Biochemist: The target is a bacterial GAF domain-containing protein.

Target sequence: MTDYGLLAKQIVSLAEVDAHWLPVLSNAAALLWDALDDVNWVGFYLVDPVTVTGVEPGAAPGAEPDAAPSDHEPCTPELRLGPFQGKVACVRIPFGRGVCGTAAETKTSQLVEDVHQFPGHIACDSASNSEVVVPIVKDNQVVGVLDIDSPSVARFTQEDLTGLEQVVKALESCANFSDFC

Starting minibinder: RRYADLSDEEKAERFIRLGRAMRRAGSDPRLFIALLRAQLEVGRREVLLRIFEDEELREFVRDFLERNPDDDSANARVVRERFPEIMEELRRRQ

In silico complex, binder last:
């Protein structure tokens, strides 16, 4: 069994060196990568506070309309790729889409036995077969998610989820997101 | 191999190897001290004793503490308090 208590303490201790979210999340990804076997991706997606489409404020008149209807589209929050270990990954994930987007939208951890049976799954890496996602919440607002994939089906147990939630609580307690625009 | 499946000896050897690599790479010693603080607070006692049997890691910690007597960070304070306790226990077991 992975020692999630040790991982949580390592994260808090490292944050004393520099509490900025970038090094904290980067080292957390590295620690989790080393501690977990049978995983092919460990990392973070972060809420992009600027969910500007290709249409800038004051965009030139006549810019091609989106393929969407002519009425105003609401600005949908997105997750942006943050620090990670593993192969290249999706760069953006809309709230409500895929496992990560669902965790962000609902503020609820997702424990997925088989990603191919998850409605709306976004397959960034075809080698992934199971996934666990834990939302990161500061001041009652989602700032991101911890996302871990495995090439095995049913790799993650409820015990793993509980431990990963402990790790995320440590991140929430010690990481400084104040410059997170 | 999963970390939890490692023996206390293997866990200690892994930490020792990491500490030696960090020292040799010239990494900020405070990163190693932070990882060591976590081991001191929640790691198994037998793993800690085995870690400090390694002379290179003892010197790494001792050098840090001697060169940084005014470091009042929580990491440094915990290590300064606990390192002598572990060294005394090692002496008692020998």
């Amino acid at each position: 069994m992975t020692d999630y208590g040790l991982l949580a303490k390592q994260i808090v201790s490292l944050a004393e060196v520099d509490a900025h979210w970038l090094p904290v999340l980067s080292n957390a990804a590295a620690l989790l990568w080393d501690a977990l076997d049978d995983v092919n991706w460990v990392g973070f997606y972060l809420v992009d506070p600027v969910t500007v489409t290709g249409v800038e404020p004051g965009a030139a008149p006549g810019a091609e309309p989106d393929a969407a209807p002519s009425d105003h589209e609401p600005c949908t929050p997105e997750l942006r790729l943050g620090p990670f270990q593993g192969k290249v990954a999706c760069v953006r994930i809309p709230f409500g889409r895929g496992v990560c987007g669902t965790a962000a939208e609902t503020k609820t951890s997702q424990l997925v036995e088989d990603v191919h049976q998850f409605p709306g799954h976004i397959a960034c890496d075809s080698a992934s077969n199971s996934e666990v996602v834990v939302p990161i919440v500061k001041d009652n607002q989602v700032v991101g998610v911890l996302d871990i994939d495995s090439p095995s089906v049913a790799r993650f147990t409820q015990e793993d989820l509980t431990g990963l939630e402990q790790v995320v609580k440590a991140l929430e307690s010690c990481a400084n997101f104040s410059d997170f625009c | 191999r999963r970390y939890a499946d490692l023996s206390d000896e293997e866990k200690a050897e892994r930490f020792i190897r990491l500490g030696r690599a960090m020292r040799r790479a010239g990494s900020d010693p405070r990163l190693f001290i932070a990882l060591l603080r976590a081991q001191l607070e929640v790691g198994r006692r037998e793993v800690l004793l085995r870690i400090f049997e390694d002379e290179e890691l003892r010197e790494f910690v001792r050098d840090f503490l001697e060169r940084n007597p005014d470091d009042d960070s929580a990491n440094a304070r915990v290590v300064r308090e606990r390192f002598p306790e572990i060294m005394e226990e090692l002496r008692r077991r020998q």

All structures and binding effects here are computed predictions, not experimental measurements.

What does the binder mutation Leu31→Val do?

Structural biologist: Leu31, in helix 2, rests against target Val17. The mutant ranks better and becomes the parent sequence, the base for further mutations and comparisons. Valine only grazes target Leu14 and Val17, so a shorter side chain may let the helix settle more comfortably.

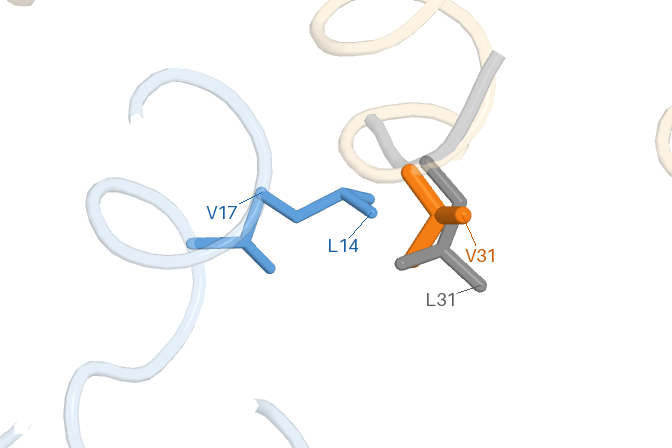
Leu31→Val near target Leu14 and Val17, with the old side chain gray, the new one orange and target residues blue. Dashes in these pictures mark polar contacts in a single prediction; the text counts only contacts that most of the models share.

Biochemist: And Glu85→Arg?

Structural biologist: Glu85, in helix 5, has no lasting contact with the target. The ranking is essentially unchanged, so the parent sequence stays. Arginine makes no stable contact either, probably explaining why reversing the charge matters little.

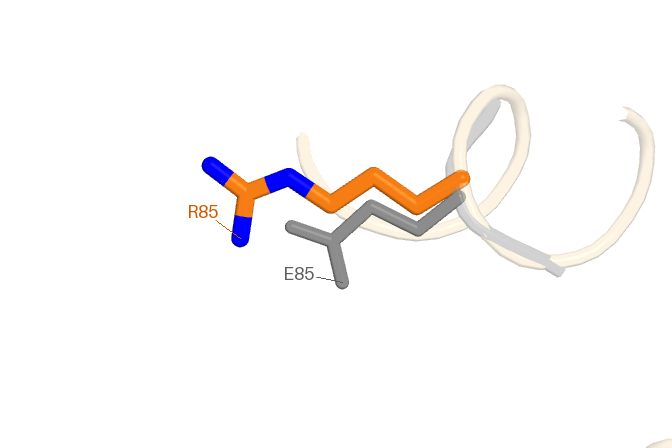
Glu85→Arg, with no target residue near enough to show.

Biochemist: What about Ala34→Gln?

Structural biologist: Ala34, in helix 2, sits against target Ser13 and Leu14. This mutant ranks far worse. No reliable bound arrangement emerges, suggesting that the helices approach too closely here to fit glutamine.

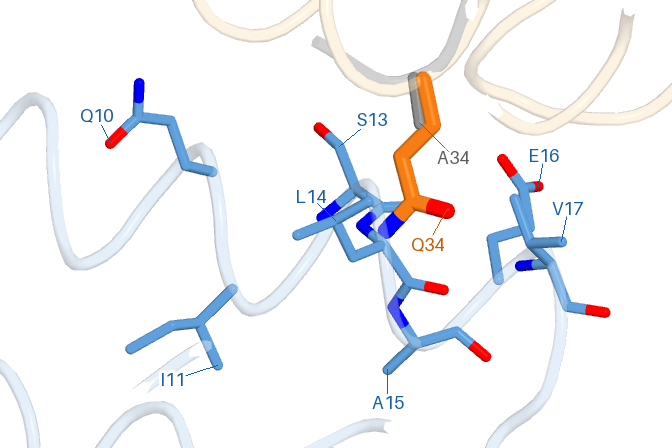
Ala34→Gln overlaid on the parent's pose, with target Gln10, Ile11 and Ser13 through Val17.

Biochemist: Next door, how does Leu35→Tyr fare?

Structural biologist: Leu35 touches target Gln10 and Leu14. Tyrosine is predicted to impair binding severely, leaving the binder's placement uncertain. Its bulky ring and hydroxyl probably fit poorly where leucine provides nonpolar packing.

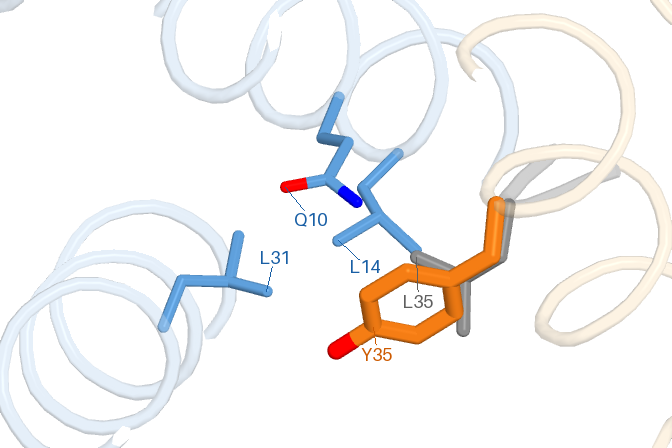
Leu35→Tyr with target Gln10, Leu14 and Leu31.

Biochemist: What happens with Ala38→Val?

Structural biologist: Ala38, also in helix 2, lies against target Lys9 and Gln10. The mutant ranks worse. Valine keeps both contacts, but binder Glu41 loses its packing and salt bridge with Lys9. The branched side chain may nudge that lysine aside.

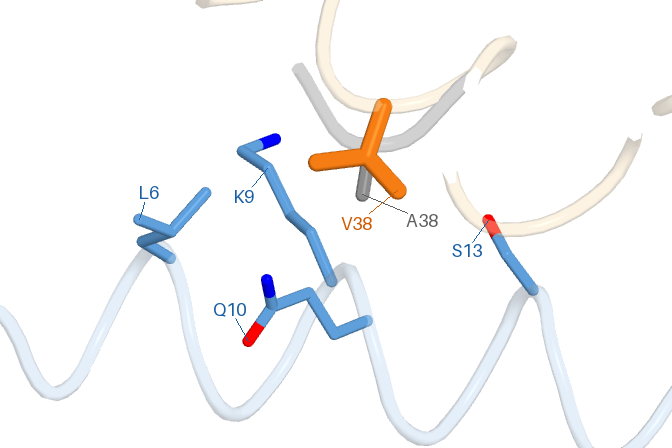
Ala38→Val with target Leu6, Lys9, Gln10 and Ser13.

Biochemist: And Gly19→Phe together with Leu40→Ile?

Structural biologist: Neither Gly19 in helix 1 nor Leu40 in helix 2 consistently touches the target. The pair is predicted to improve binding, and both enter the parent sequence. The new residues make no steady target contact either, so contacts don't explain the gain, and neither mutation can be credited alone.

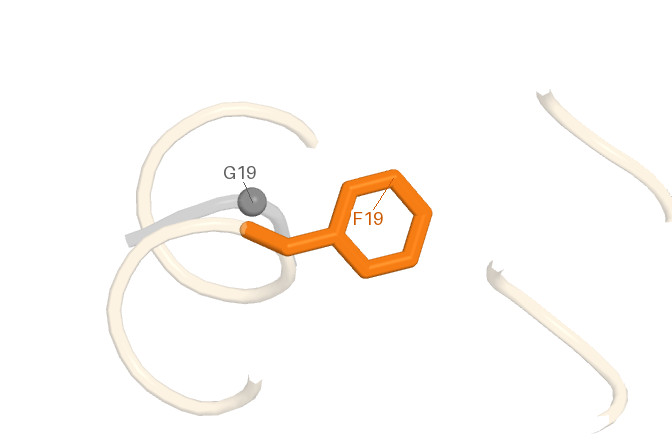
Gly19→Phe, with no target residue close enough to draw.

Biochemist: What does Ala38→Ser do?

Structural biologist: The alanine still meets target Lys9 and Gln10. With serine, the design ranks far worse and has no dependable docked position. Serine is small, so size is unlikely to be the whole story; burying its hydroxyl without a partner may be costly.

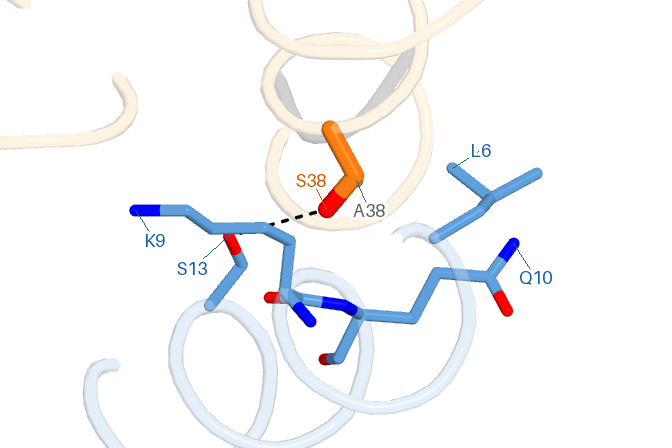
Ala38→Ser beside target Leu6, Lys9, Gln10 and Ser13.

Biochemist: How about Ala74→Tyr?

Structural biologist: Ala74, in helix 5, hydrogen-bonds through its backbone to target Glu16. The mutation is predicted to impair binding greatly. Tyrosine leans on Glu16, but the hydrogen bond disappears, as does binder Arg14's salt bridge to target Asp34. Binder Arg2 gains a salt bridge to target Asp160, so the ring may be shifting the whole binder.

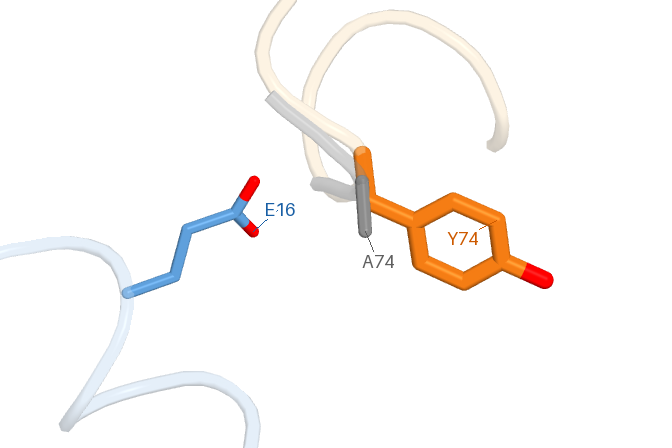
Ala74→Tyr beside target Glu16.

Biochemist: What comes of Ala4→Met with Ala38→Glu?

Structural biologist: Ala4, in a loop, just brushes target Met1, while Ala38 contacts target Lys9 and Gln10. The mutant ranks far worse and yields no convincing complex. Given the other Ala38 mutants, glutamate is the likelier cause, despite the nearby lysine, though its effect isn't isolated.

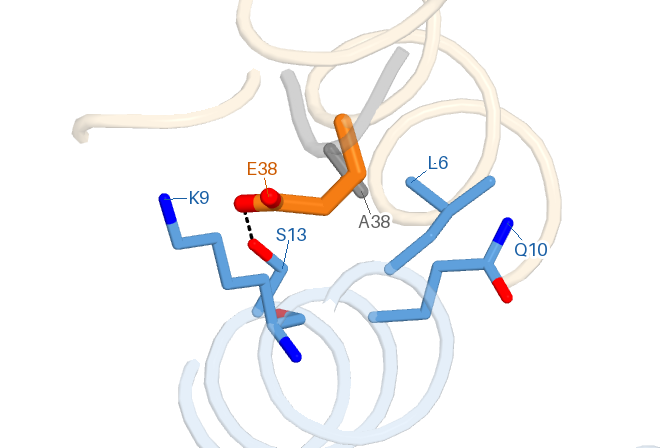
Ala38→Glu with target Leu6, Lys9, Gln10 and Ser13.

Biochemist: And Asn75→Asp?

Structural biologist: Asn75, in helix 5, hydrogen-bonds to the backbone of target Ser13 and holds target Glu16 through both side chain and backbone. Aspartate ranks far worse, with no well-defined binding mode. It has a similar shape but lacks the amide's hydrogen-bond donor, and its charge probably repels Glu16.

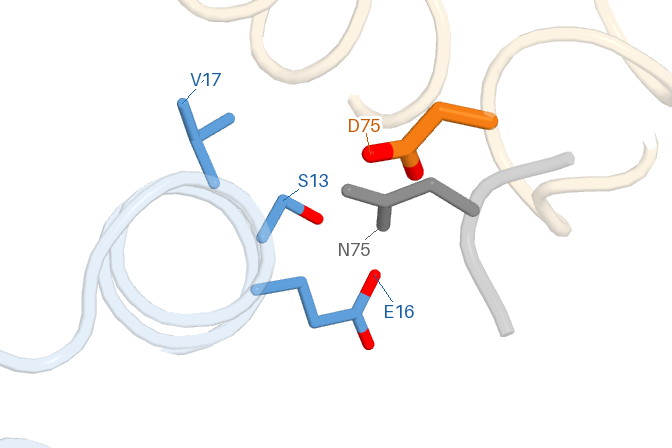
Asn75→Asp with target Ser13, Glu16 and Val17.

Biochemist: What about Ala34→Leu plus Arg37→Thr?

Structural biologist: Ala34 nestles against target Ser13 and Leu14; Arg37, a helical turn away, lies near the similarly charged target Lys9. Together the mutations are predicted to impair binding sharply, and the binder cannot be placed reliably. Crowding at position 34 would match the glutamine result, but threonine may contribute.

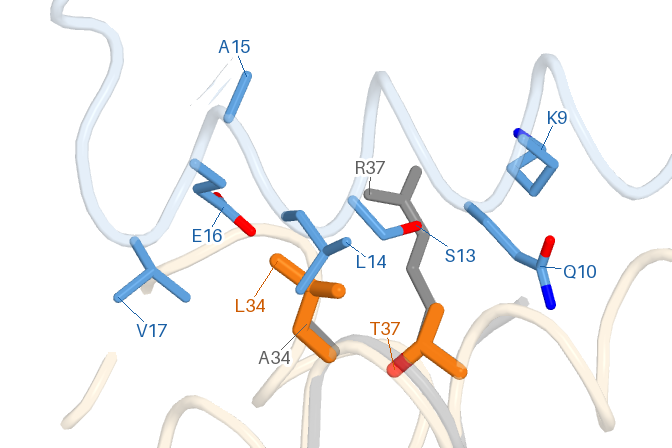
Ala34→Leu and Arg37→Thr overlaid on the parent's pose, with target Lys9, Gln10 and Ser13 through Val17.

Biochemist: How do Gln39→Met and Ala74→Pro fare together?

Structural biologist: Gln39, in helix 2, skims target Leu6, and Ala74 makes its backbone bond to target Glu16. This mutant ranks worse. Methionine likewise only skims Leu6, while proline touches Glu16 without the bond. Proline has no backbone NH to donate, a plausible cause, although the two mutations aren't separated.

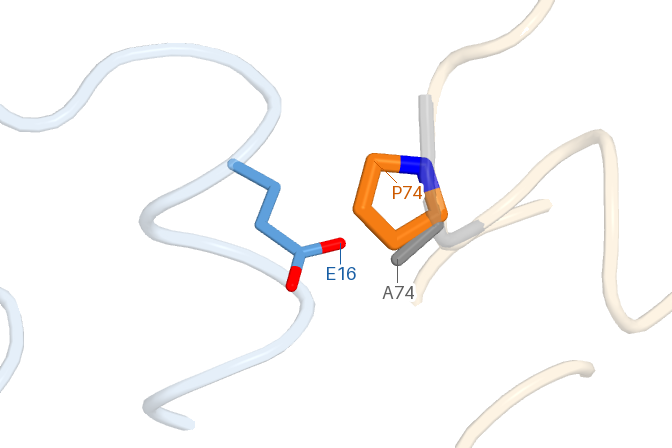
Ala74→Pro beside target Glu16.

Biochemist: And Glu41→Asp with Asn75→Tyr?

Structural biologist: Glu41, in helix 2, forms a salt bridge with target Lys9, and Asn75 bonds to target Ser13 and Glu16. The combination ranks far worse. Aspartate keeps the bridge, but tyrosine lies against target Glu16 and Val17 without hydrogen bonds, and binder Ala74 loses its bond too. That lost network probably outweighs gains such as a salt bridge from binder Arg37 to Glu16.

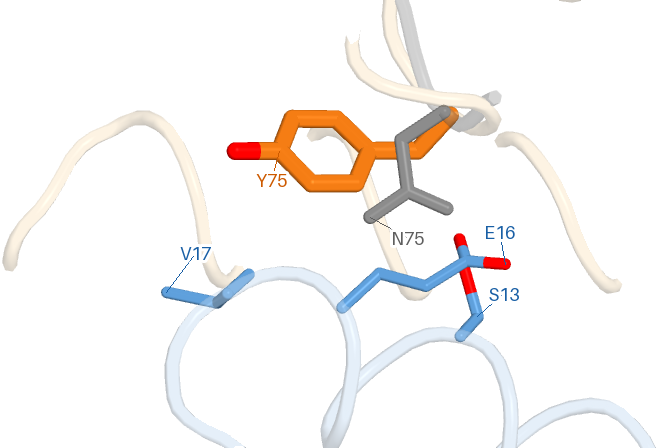
Asn75→Tyr with target Ser13, Glu16 and Val17.

Biochemist: What does Leu18→Glu do?

Structural biologist: Leu18, in helix 1, has no persistent target contact. The mutation is predicted to improve binding and joins the parent sequence. Glutamate sits near target Asp34, a like charge, which doesn't explain the gain. Elsewhere, binder Tyr3 meets target Leu6, and binder Ala34 and Arg37 gain a backbone hydrogen bond and packing, respectively, with target Ser13. Binder Glu41 loses its salt bridge to target Lys9. A small repositioning may be responsible.

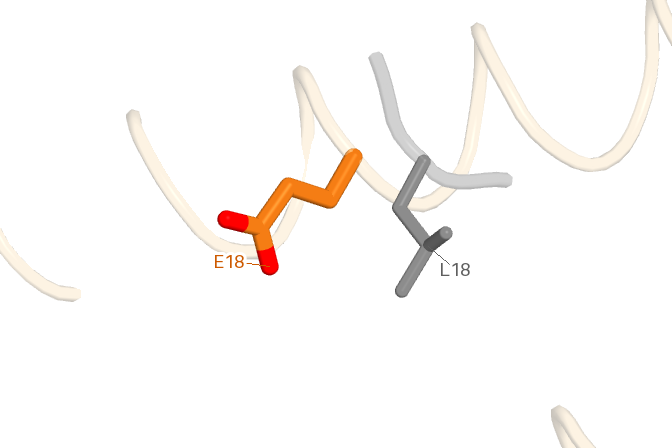
Leu18→Glu, with no target residue near enough to show.

Biochemist: What happens with Leu35→Ala?

Structural biologist: Leu35 now rests on target Leu14. Trimming it is predicted to impair binding heavily. Alanine makes no steady target contact, and the newly gained contacts with target Ser13 vanish. Leucine's reach seems necessary to seat helix 2.

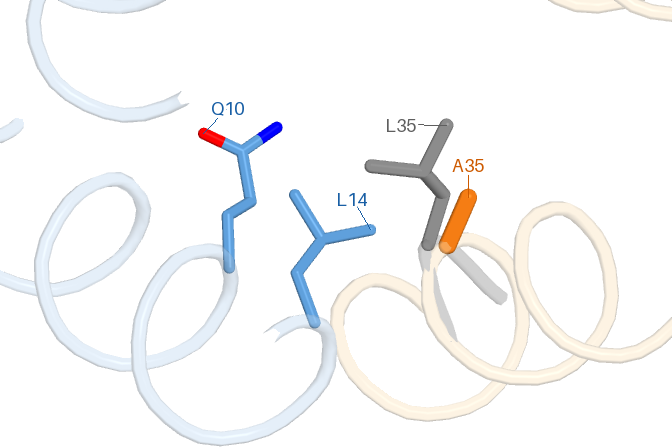
Leu35→Ala with target Gln10 and Leu14.

Biochemist: And Arg30→Met with Leu35→Glu?

Structural biologist: Arg30, in helix 2, lightly touches target Val17, while Leu35 covers target Leu14. The mutant ranks far worse, and no trustworthy complex results. Placing a charge against nonpolar Leu14 is the likely problem, though a contribution from methionine can't be excluded.

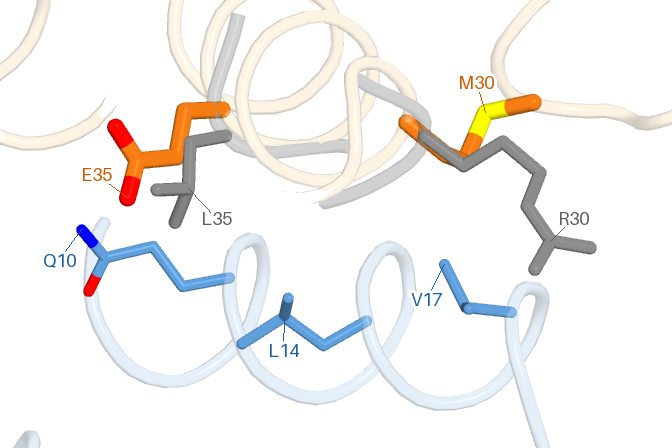
Leu35→Glu and Arg30→Met overlaid on the parent's pose, with target Gln10, Leu14 and Val17.

Biochemist: Which design ranks best overall?

Structural biologist: The one carrying Leu18→Glu, Gly19→Phe, Leu31→Val and Leu40→Ile. It ranks far better than the start, and its interface is predicted with confidence.

Final sequence: RRYADLSDEEKAERFIREFRAMRRAGSDPRVFIALLRAQIEVGRREVLLRIFEDEELREFVRDFLERNPDDDSANARVVRERFPEIMEELRRRQ

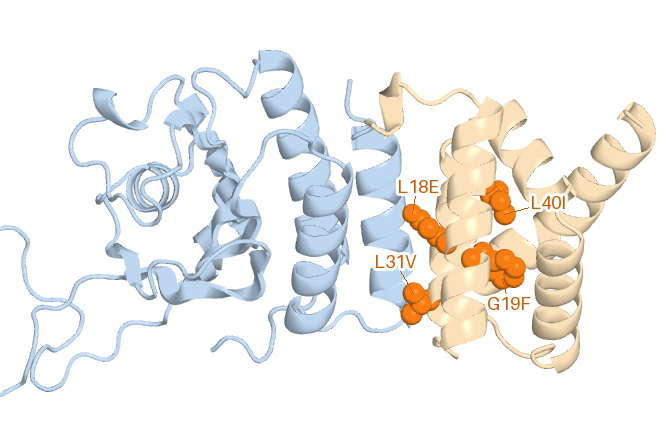
The final complex, with the target pale blue, the binder pale orange and mutated side chains as orange spheres.

Biochemist: So what does this target want from a binder?

Structural biologist: The predictions favor a helix fitted closely against target Lys9, Gln10, Ser13 and Leu14, with small, nonpolar alanines at binder positions 34 and 38 and leucine at 35. They also favor hydrogen-bond donors for target Glu16: an accessible backbone NH at binder position 74 and asparagine at 75, which also reaches target Ser13. Around this core, binder Arg2, Arg14, Arg37 and Arg44 pair with target Asp37, Asp34, Glu16 and Asp3, respectively, though no mutant isolates their value.

The predicted gains come at the edge, with valine at binder position 31, or from positions with little direct contact. In the binder's contact core, the predictions argue against bulk at 34, 38 or 74, polarity at 38, a short, aromatic or charged residue at 35, and anything that removes the donors at 74 and 75.